Client: The target is a helix-turn-helix transcriptional regulator from Vibrio parahaemolyticus, possibly just one domain. The site spans helices and neighbouring loops, and the binder is a nanobody, numbered sequentially rather than by an antibody scheme.

Target: MELSKPTKLLATGKVLELLGVSRSSLDKLGQDGKFPKPLRVVKNRNSWPDSEVRMMILVFSSDASDDVIKSKVKEIEEARKGLI

Starting binder: QVQLVETGGGLVQTGGSLRLSCKASGRTSSIVVSGWFRQAPGKERDFVAKILKKLGIITYADSVKGRFTISRDNASNMVYLLMNNLKPEDTAVYYCAADVSPLTLNLTLENVDYWGQGTQVTVSS

A model of the two together, with the target as the first chain:
């Protein structure tokens, strides 16, 4: 599903806009393992690859169970290690 | 391919309550977010509330927080708006809205895919 495009990092505000949720809701999704943890390229600045956010929007638009959602998040976070 | 029909509007006194219902039919499995907008006389159509279908996360406009409650019954494809402590400024045509696009979960005037016909709510002094 991931597009072959240069990686773009999204700040928290843009992620909130795309998901249509509050900061506290995003934090809870992360706490519940339902959204990838941010990258910290700059100290105290959270970011997410736009491809990961788009993938999660597709997953949240599907019939995926909570277990499938959590498994996708782990897959995304593991894939980050392979790209270093 | 999705039809939305609102019911439950009417005339009510200040401080009263109404419950609006929105029945979705057709390809309802494609809906990703549902919500309510309203249009007061002489004003633009404004956001009221939304609920994400999968995540169940709810957002309200500041003007209705604590007074209005949105809910969804997936089994019946119903979305409700319970409106308590109604004020004259709540007078408007209320529209059910749905988005089926997987590009964003944010419900805005620009990305609503389907609208209902609207139901009039009139709050008298």
């Amino acid at each position: 599903m991931e597009l072959s495009k240069p990686t773009k990092l999204l700040a928290t505000g843009k992620v909130l806009e795309l998901l249509g949720v509050s900061r506290s809701s995003l934090d809870k999704l992360g706490q519940d393992g339902k959204f990838p943890k941010p990258l910290r390229v700059v100290k105290n600045r959270n970011s997410w690859p736009d491809s990961e956010v788009r993938m999660m929007i597709l997953v949240f638009s599907s019939d995926a169970s909570d277990d499938v959602i959590k498994s996708k998040v782990k897959e995304i976070e593991e894939a980050r290690k392979g790209l270093i | 391919q999705v039809q939305l029909v609102e019911t439950g509007g009417g005339l009510v006194q200040t401080g009263g309550s109404l419950r609006l219902s929105c029945k979705a039919s057709g390809r309802t499995s494609s809906i990703v977010v549902s919500g309510w907008f309203r249009q007061a006389p002489g004003k633009e159509r404004d956001f009221v509330a939304k609920i994400l279908k999968k995540l169940g996360i709810i957002t309200y406009a500041d003007s209705v927080k604590g007074r209005f409650t949105i809910s969804r019954d997936n089994a019946s494809n119903m979305v409700y708006l319970l409106m308590n402590n109604l004020k004259p400024e709540d007078t408007a045509v209320y529209y059910c809205a749905a988005d089926v696009s997987p590009l964003t979960l944010n419900l805005t005037l620009e990305n609503v895919d389907y609208w209902g016909q609207g139901t009039q709510v009139t709050v008298s002094s």

Consultant: On the target, the site includes helical Glu17, Leu18, Leu19, Leu29 and Phe60, with Gly20, Val21 and Ala64 in loops. Nothing is measured in a lab: structures and outcomes alike are computed. The starting binder is the current lead until a variant displaces it.

Client: The first trial is I57T/T59S/T104K. Binder Ile57 rests on target Val21, Ser25 and Leu29, Thr59 grazes target Gly20, and Thr104 hydrogen-bonds to the target's Leu18 backbone. Is the target held more firmly?

Consultant: No, far less firmly, by prediction. No reliable pose emerges. Threonine may cover the greasy patch poorly, and lysine may not replace the short hydroxyl side chain.

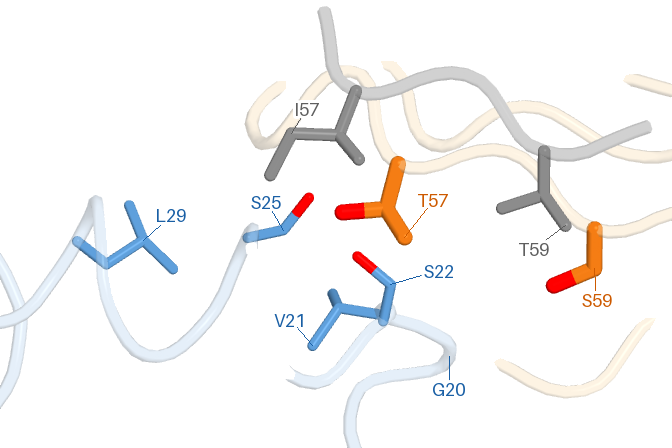
I57T and T59S near target Gly20, Val21, Ser25 and Leu29, with old side chains gray, new ones orange and target residues blue. The close-ups each come from a single predicted structure, whose polar contacts are dashed; the text counts only contacts that most of the models share.

Client: In L103F/T104A, binder Leu103 brushes target Leu18 and Ile57, and Thr104 bonds to the target's Leu18 backbone. How does the interaction change?

Consultant: The predicted interaction is greatly diminished, with no dependable pose. Alanine has no hydroxyl to offer that backbone, though the phenylalanine could also be responsible.

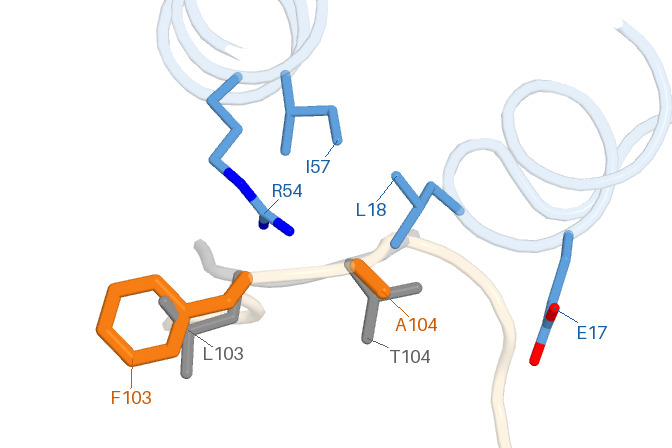
T104A and L103F near target Glu17, Leu18, Arg54 and Ile57.

Client: Does V32N/K50S improve affinity? Binder Val32 lies against target Ser61, while Lys50 touches target Gly20 and hydrogen-bonds to its backbone.

Consultant: No, predicted affinity drops sharply, and the binder's placement is uncertain. Serine probably cannot reach as far as lysine, but the asparagine's effect is inseparable from that.

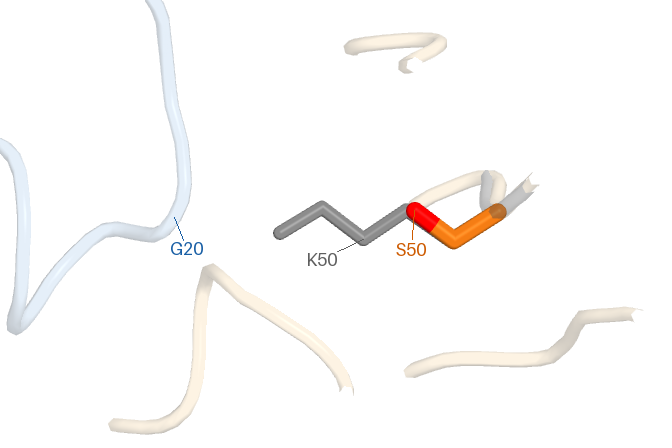
K50S near target Gly20, laid onto the earlier design's pose.

Client: V32I/K50R/L105I changes those same positions plus binder Leu105, which sits against target Leu19, Ile57 and Phe60 and bonds backbone to backbone with target Leu18. Tighter or looser?

Consultant: Much looser, as modelled, with no convincing pose. Even conservative swaps alter shape: isoleucine branches closer to the backbone than leucine and may fit that patch badly.

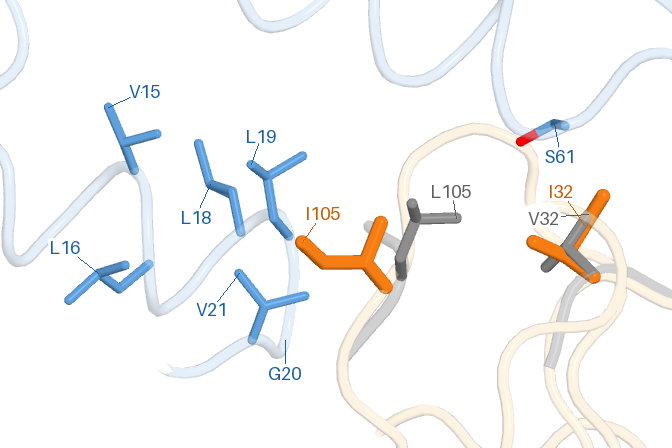
L105I and V32I near target Leu18, Leu19 and Ser61, laid onto the earlier design's pose.

Client: Is V33A/N106G a weaker or stronger partner? Binder Val33 has no steady target contact; Asn106 hydrogen-bonds to the target's Glu17 backbone and touches its Gly20.

Consultant: Weaker, the prediction suggests. Ala33 stays out of contact, while Gly106 trades the asparagine's contacts for a backbone bond with target Leu18. That seems a poor exchange, perhaps also loosening CDR3.

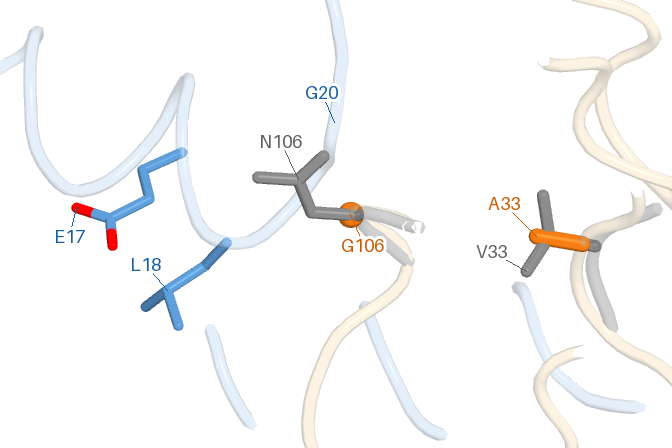
N106G and V33A with target Glu17, Leu18 and Gly20.

Client: K50H/L52F/N106Y replaces binder Lys50 and Asn106, both beside target Gly20, and Leu52, which skims target Leu19, Gly20 and Val21. Is the grip firmer?

Consultant: No, it is predicted to be far less firm, and no settled pose appears. The rings may crowd this turn of target backbone.

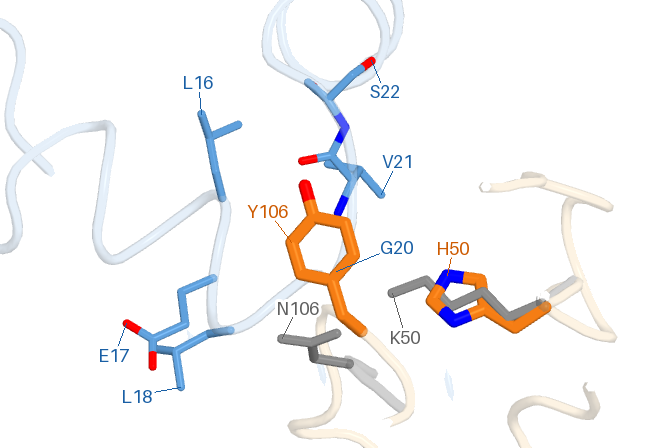
N106Y and K50H near target Glu17, Gly20 and Val21, laid onto the earlier design's pose.

Client: What does K54Y/T59E/N106S do to the interaction? Binder Lys54 leans on target Phe60 and bonds to its Ala64 backbone, Thr59 grazes target Gly20, and Asn106 bonds to target Glu17.

Consultant: It is greatly diminished in the prediction. Tyr54 moves to target Ser61, Ser62 and Asp63, Glu59 bonds to the target's Ser22 backbone, and Ser106 to its Glu17, Leu18 and Gly20. However, binder Leu55 leaves target Leu29 and binder Ile57 leaves target Ser25. The new bonds apparently cannot repay the lost packing and Ala64 bond.

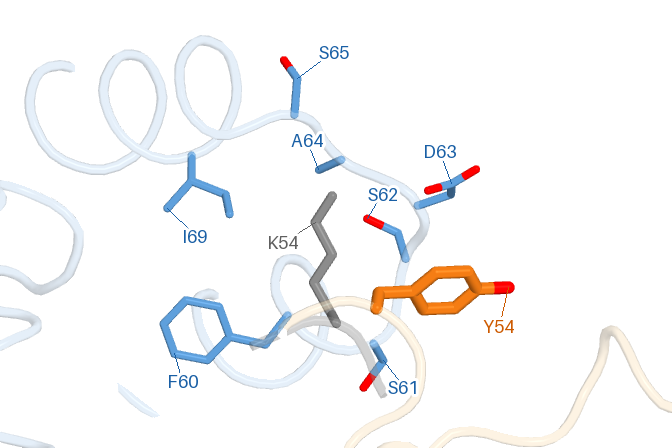
K54Y beside target Phe60, Ser61, Ser62, Asp63 and Ala64.

Client: Does affinity improve with L52N/L55I? Binder Leu52 skims target Leu19 through Val21, and Leu55 nestles against target Leu29 and Phe60.

Consultant: No, computed affinity falls steeply, without a trustworthy pose. Leucine's shape may matter at 55 as much as its greasiness, though the asparagine confounds this.

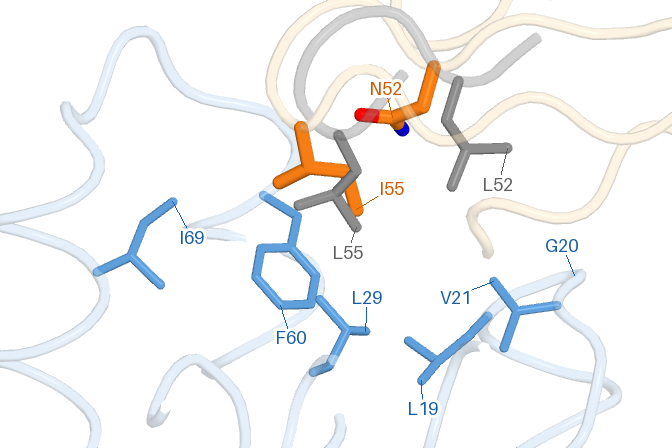
L55I and L52N near target Leu19, Val21, Leu29 and Phe60.

Client: V32S/L55V/I57T alters binder Val32, on target Ser61, and Leu55 and Ile57, which share target Leu29. Does it bind more tightly or loosely?

Consultant: Far more loosely, by prediction, and its position is unresolved. Shrinking both CDR2 side chains probably leaves the target's hydrophobic surface poorly covered.

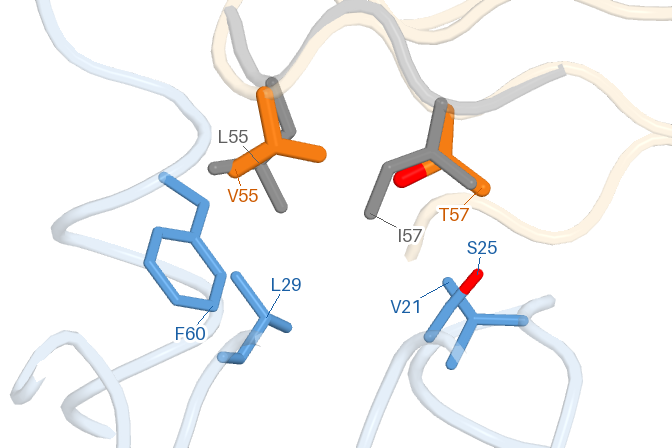
I57T and L55V near target Val21, Ser25, Leu29 and Phe60, laid onto the earlier design's pose.

Client: In L52R/P102N, binder Leu52 skims the target's Gly20 turn and Pro102 rests on target Leu58. Stronger or weaker?

Consultant: Much weaker, it appears from the prediction, with no reliable pose. Arginine may be too long for that turn, or asparagine may suit the CDR3 loop poorly.

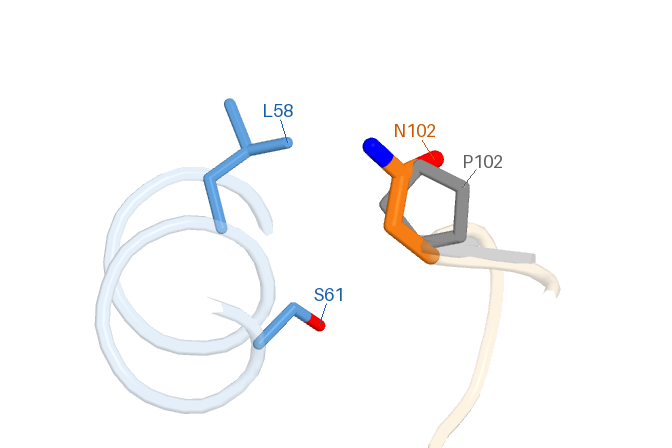
P102N near target Leu58 and Ser61.

Client: L52Q/P102S replaces that same leucine and proline, with the same starting contacts. Is the target bound more firmly?

Consultant: Yes, more firmly, as predicted, and this becomes the current lead. Gln52 hydrogen-bonds to the target's Leu19 backbone, while Ser102 only brushes target Ile57, Leu58 and Ser61. Glutamine may have a reach that asparagine and arginine miss, but neither change is tested alone.

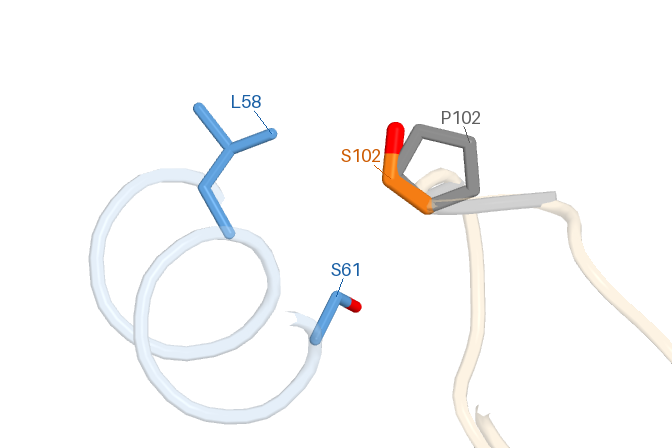
P102S near target Leu58 and Ser61.

Client: How does V32T/V112Y alter the interaction? Binder Val32 touches target Ser61, and Val112 has no steady target contact.

Consultant: The modelled interaction is greatly diminished, and no clear pose remains. Threonine is close to valine in size, so I suspect the tyrosine disturbs CDR3, but the contacts cannot settle it.

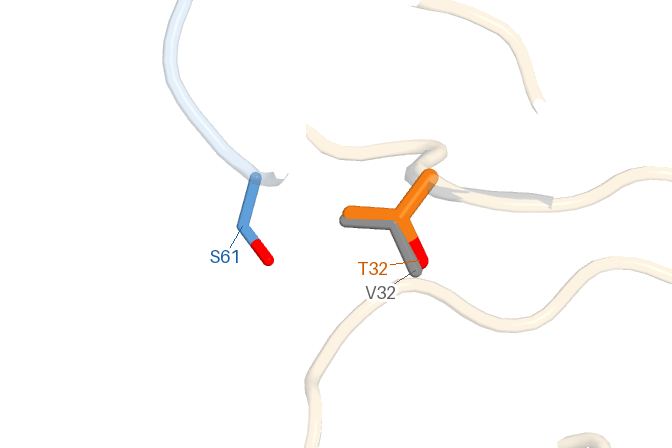
V32T near target Ser61, laid onto the earlier design's pose.

Client: Does L103Y/L105H improve affinity? Binder Leu103 brushes target Leu18 and Ile57, while Leu105 sits among target Leu19, Ile57 and Phe60.

Consultant: No, predicted affinity drops heavily. Tyr103 makes only glancing contacts. His105 keeps the backbone bond to target Leu18 and adds a bond to target Ser61, but leaves target Ile57. A polar ring probably suits this hydrophobic patch less well than leucine.

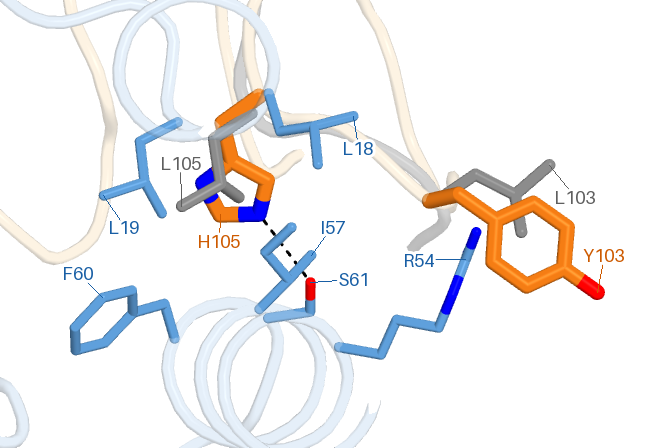
L105H and L103Y near target Leu18, Leu19, Ile57, Phe60 and Ser61.

Client: In I58T/D99L, neither binder Ile58 nor Asp99 steadily touches the target. Is binding tighter or looser?

Consultant: Tighter, as computed, so both changes join the current lead. Neither new residue makes steady contact; binder Lys50 even loses its bond to target Gly20, and Leu105 its contact with target Ile57. The contacts don't explain the gain, though an effect on loop shape is possible.

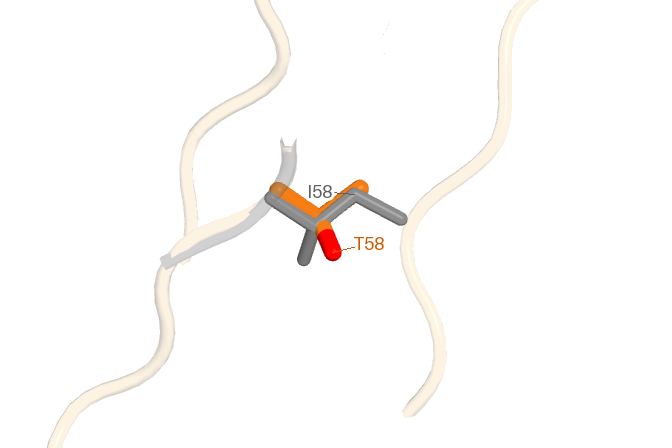
I58T, with no target residue close enough to be drawn.

Client: L55R/T104D replaces binder Leu55, on target Leu29 and Phe60, and Thr104, bonded to the target's Leu18 backbone. Is it a weaker or stronger partner?

Consultant: Far weaker, by prediction, with no credible pose. Arginine brings charge to a greasy surface, and aspartate cannot normally donate a hydrogen bond to a backbone carbonyl. Either could hurt.

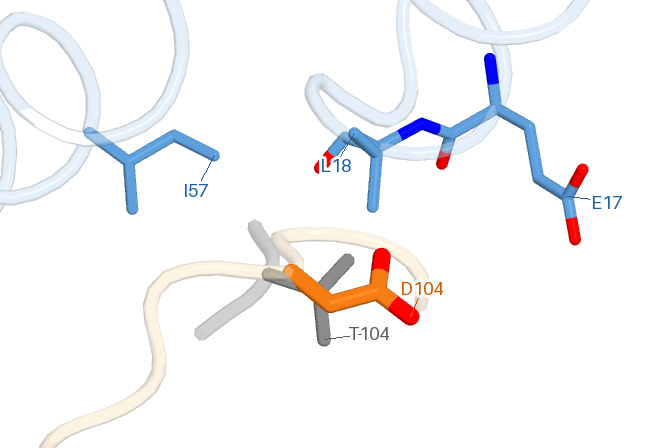
T104D near target Glu17, Leu18 and Ile57, laid onto the earlier design's pose.

Client: With V32T/S101I/L103Y, binder Val32 starts on target Ser61, Ser101 has no steady contact, and Leu103 brushes target Leu18 and Ile57. Is the hold firmer?

Consultant: Yes, the predicted hold is firmer, making this the current lead. Thr32 stays on target Ser61, Ile101 joins it there, and Tyr103 settles against target Leu18. The added packing probably helps. V32T and L103Y both appeared in losing variants, so their earlier companions, V112Y and L105H, look more suspect, although the background has changed too.

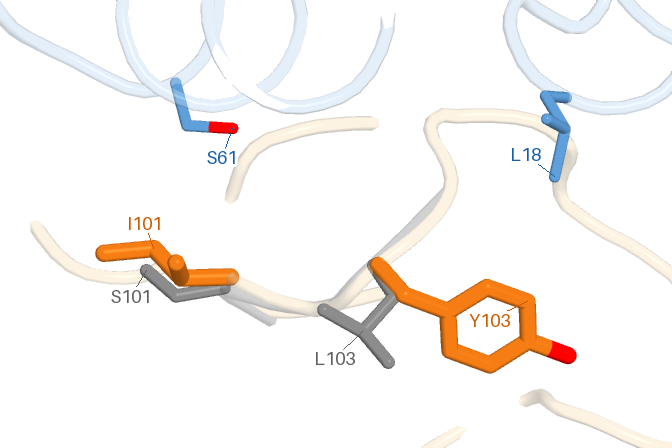
L103Y and S101I beside target Leu18 and Ser61.

Client: What does T32L/K54M/Y103M do? Binder Thr32 touches target Ser61 and Tyr103 target Leu18; Lys54 now lies along target Phe60, Asp63 and Ile69, bonding to the Ala64 backbone.

Consultant: The predicted interaction is greatly diminished, with the pose left uncertain. Methionine resembles lysine's stem but lacks its amine, so losing the Ala64 bond is one plausible cause.

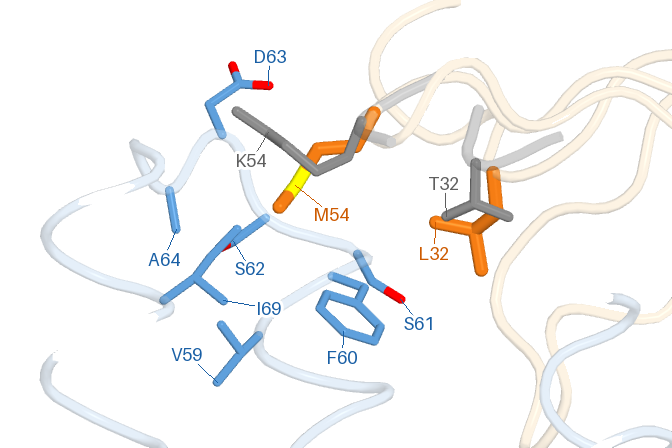
K54M and T32L near target Phe60, Ser61, Asp63, Ala64 and Ile69.

Client: Does L55Y/Y103N/T104E improve affinity? Binder Leu55 covers target Leu29 and Phe60, while Tyr103 packs against target Leu18 and Thr104 bonds to its backbone.

Consultant: No, expected affinity falls sharply. Tyr55 keeps those contacts, adds target Lys34 and Ile69, and bonds to target Asp66. But Asn103 leaves target Leu18, Glu104 touches it without the bond, and binder Lys54 loses target Asp63. The CDR3 losses may outweigh the tyrosine's extra contacts.

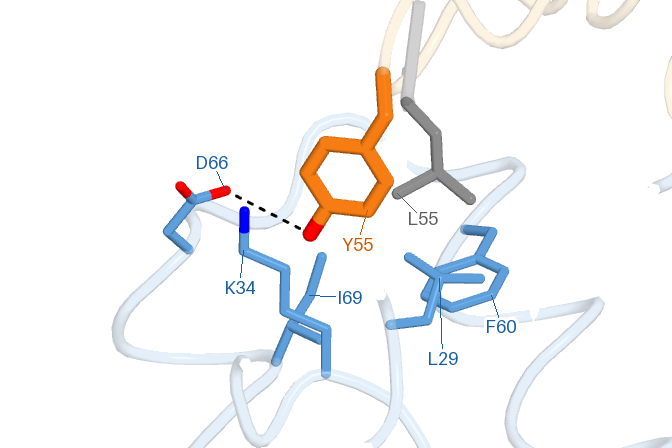
L55Y among target Leu29, Lys34, Phe60, Asp66 and Ile69.

Client: In S102Y/T104I/N106G, binder Ser102 grazes target Ile57, while Thr104 and Asn106 bond to the backbones of target Leu18 and Glu17. Tighter or looser?

Consultant: Much looser, as modelled, with no dependable pose. Both hydrogen-bonding side chains go, probably freeing CDR3 from that helix end, and tyrosine may be too large at 102.

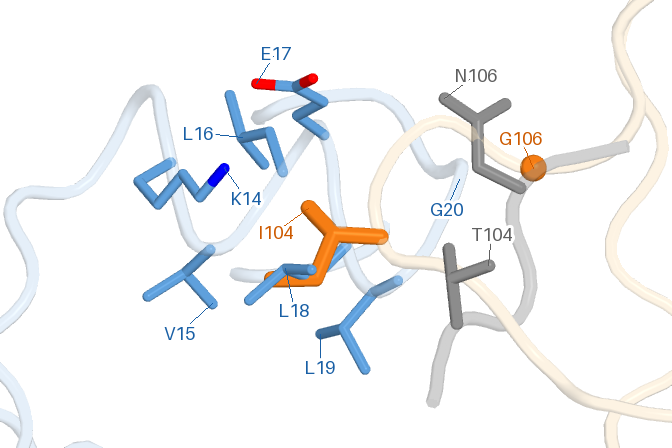
T104I and N106G near target Glu17, Leu18 and Gly20, laid onto the earlier design's pose.

Client: Which design is best overall?

Consultant: The one carrying V32T/L52Q/I58T/D99L/S101I/P102S/L103Y. It is predicted to bind far better than the start, with a confidently modelled interface.

Final binder: QVQLVETGGGLVQTGGSLRLSCKASGRTSSITVSGWFRQAPGKERDFVAKIQKKLGITTYADSVKGRFTISRDNASNMVYLLMNNLKPEDTAVYYCAALVISYTLNLTLENVDYWGQGTQVTVSS

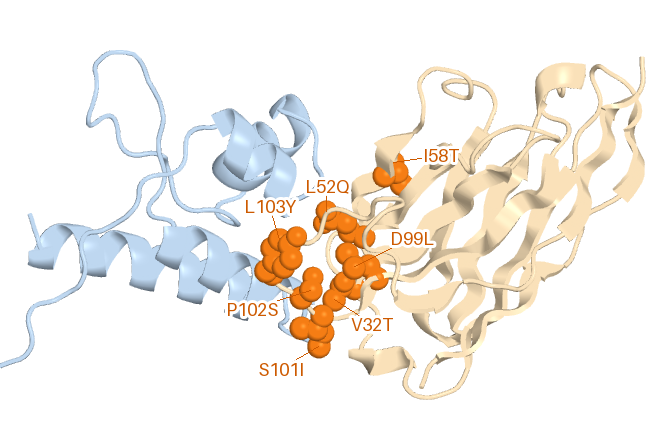
The whole final complex, target pale blue and binder pale orange, with side chains that differ from the start as orange spheres.

Client: So what does this target want from a binder?

Consultant: The predictions favor hydrophobic packing flanked by hydrogen bonds to exposed target backbone. Binder Leu55 and Ile57 cover target Leu29, Phe60 and Val21, and binder Leu105 sits on target Leu19, Ile57 and Phe60. The bonds need polar side chains of suitable reach: binder Gln52 to target Leu19, Lys54 to target Ala64, Thr104 to target Leu18 and Asn106 to target Glu17. At the edges, the favored design puts Thr32 and Ile101 against target Ser61, and Tyr103 against target Leu18.

The predictions disfavor shrinking, rebranching or adding polarity to the hydrophobic anchors, and replacing the bonding residues at 54, 104 and 106. Variants replacing binder Lys50 also lose, although its bond appears dispensable. Extra contacts alone do not guarantee a predicted gain, and because every trial combines changes, each single-position preference remains an inference.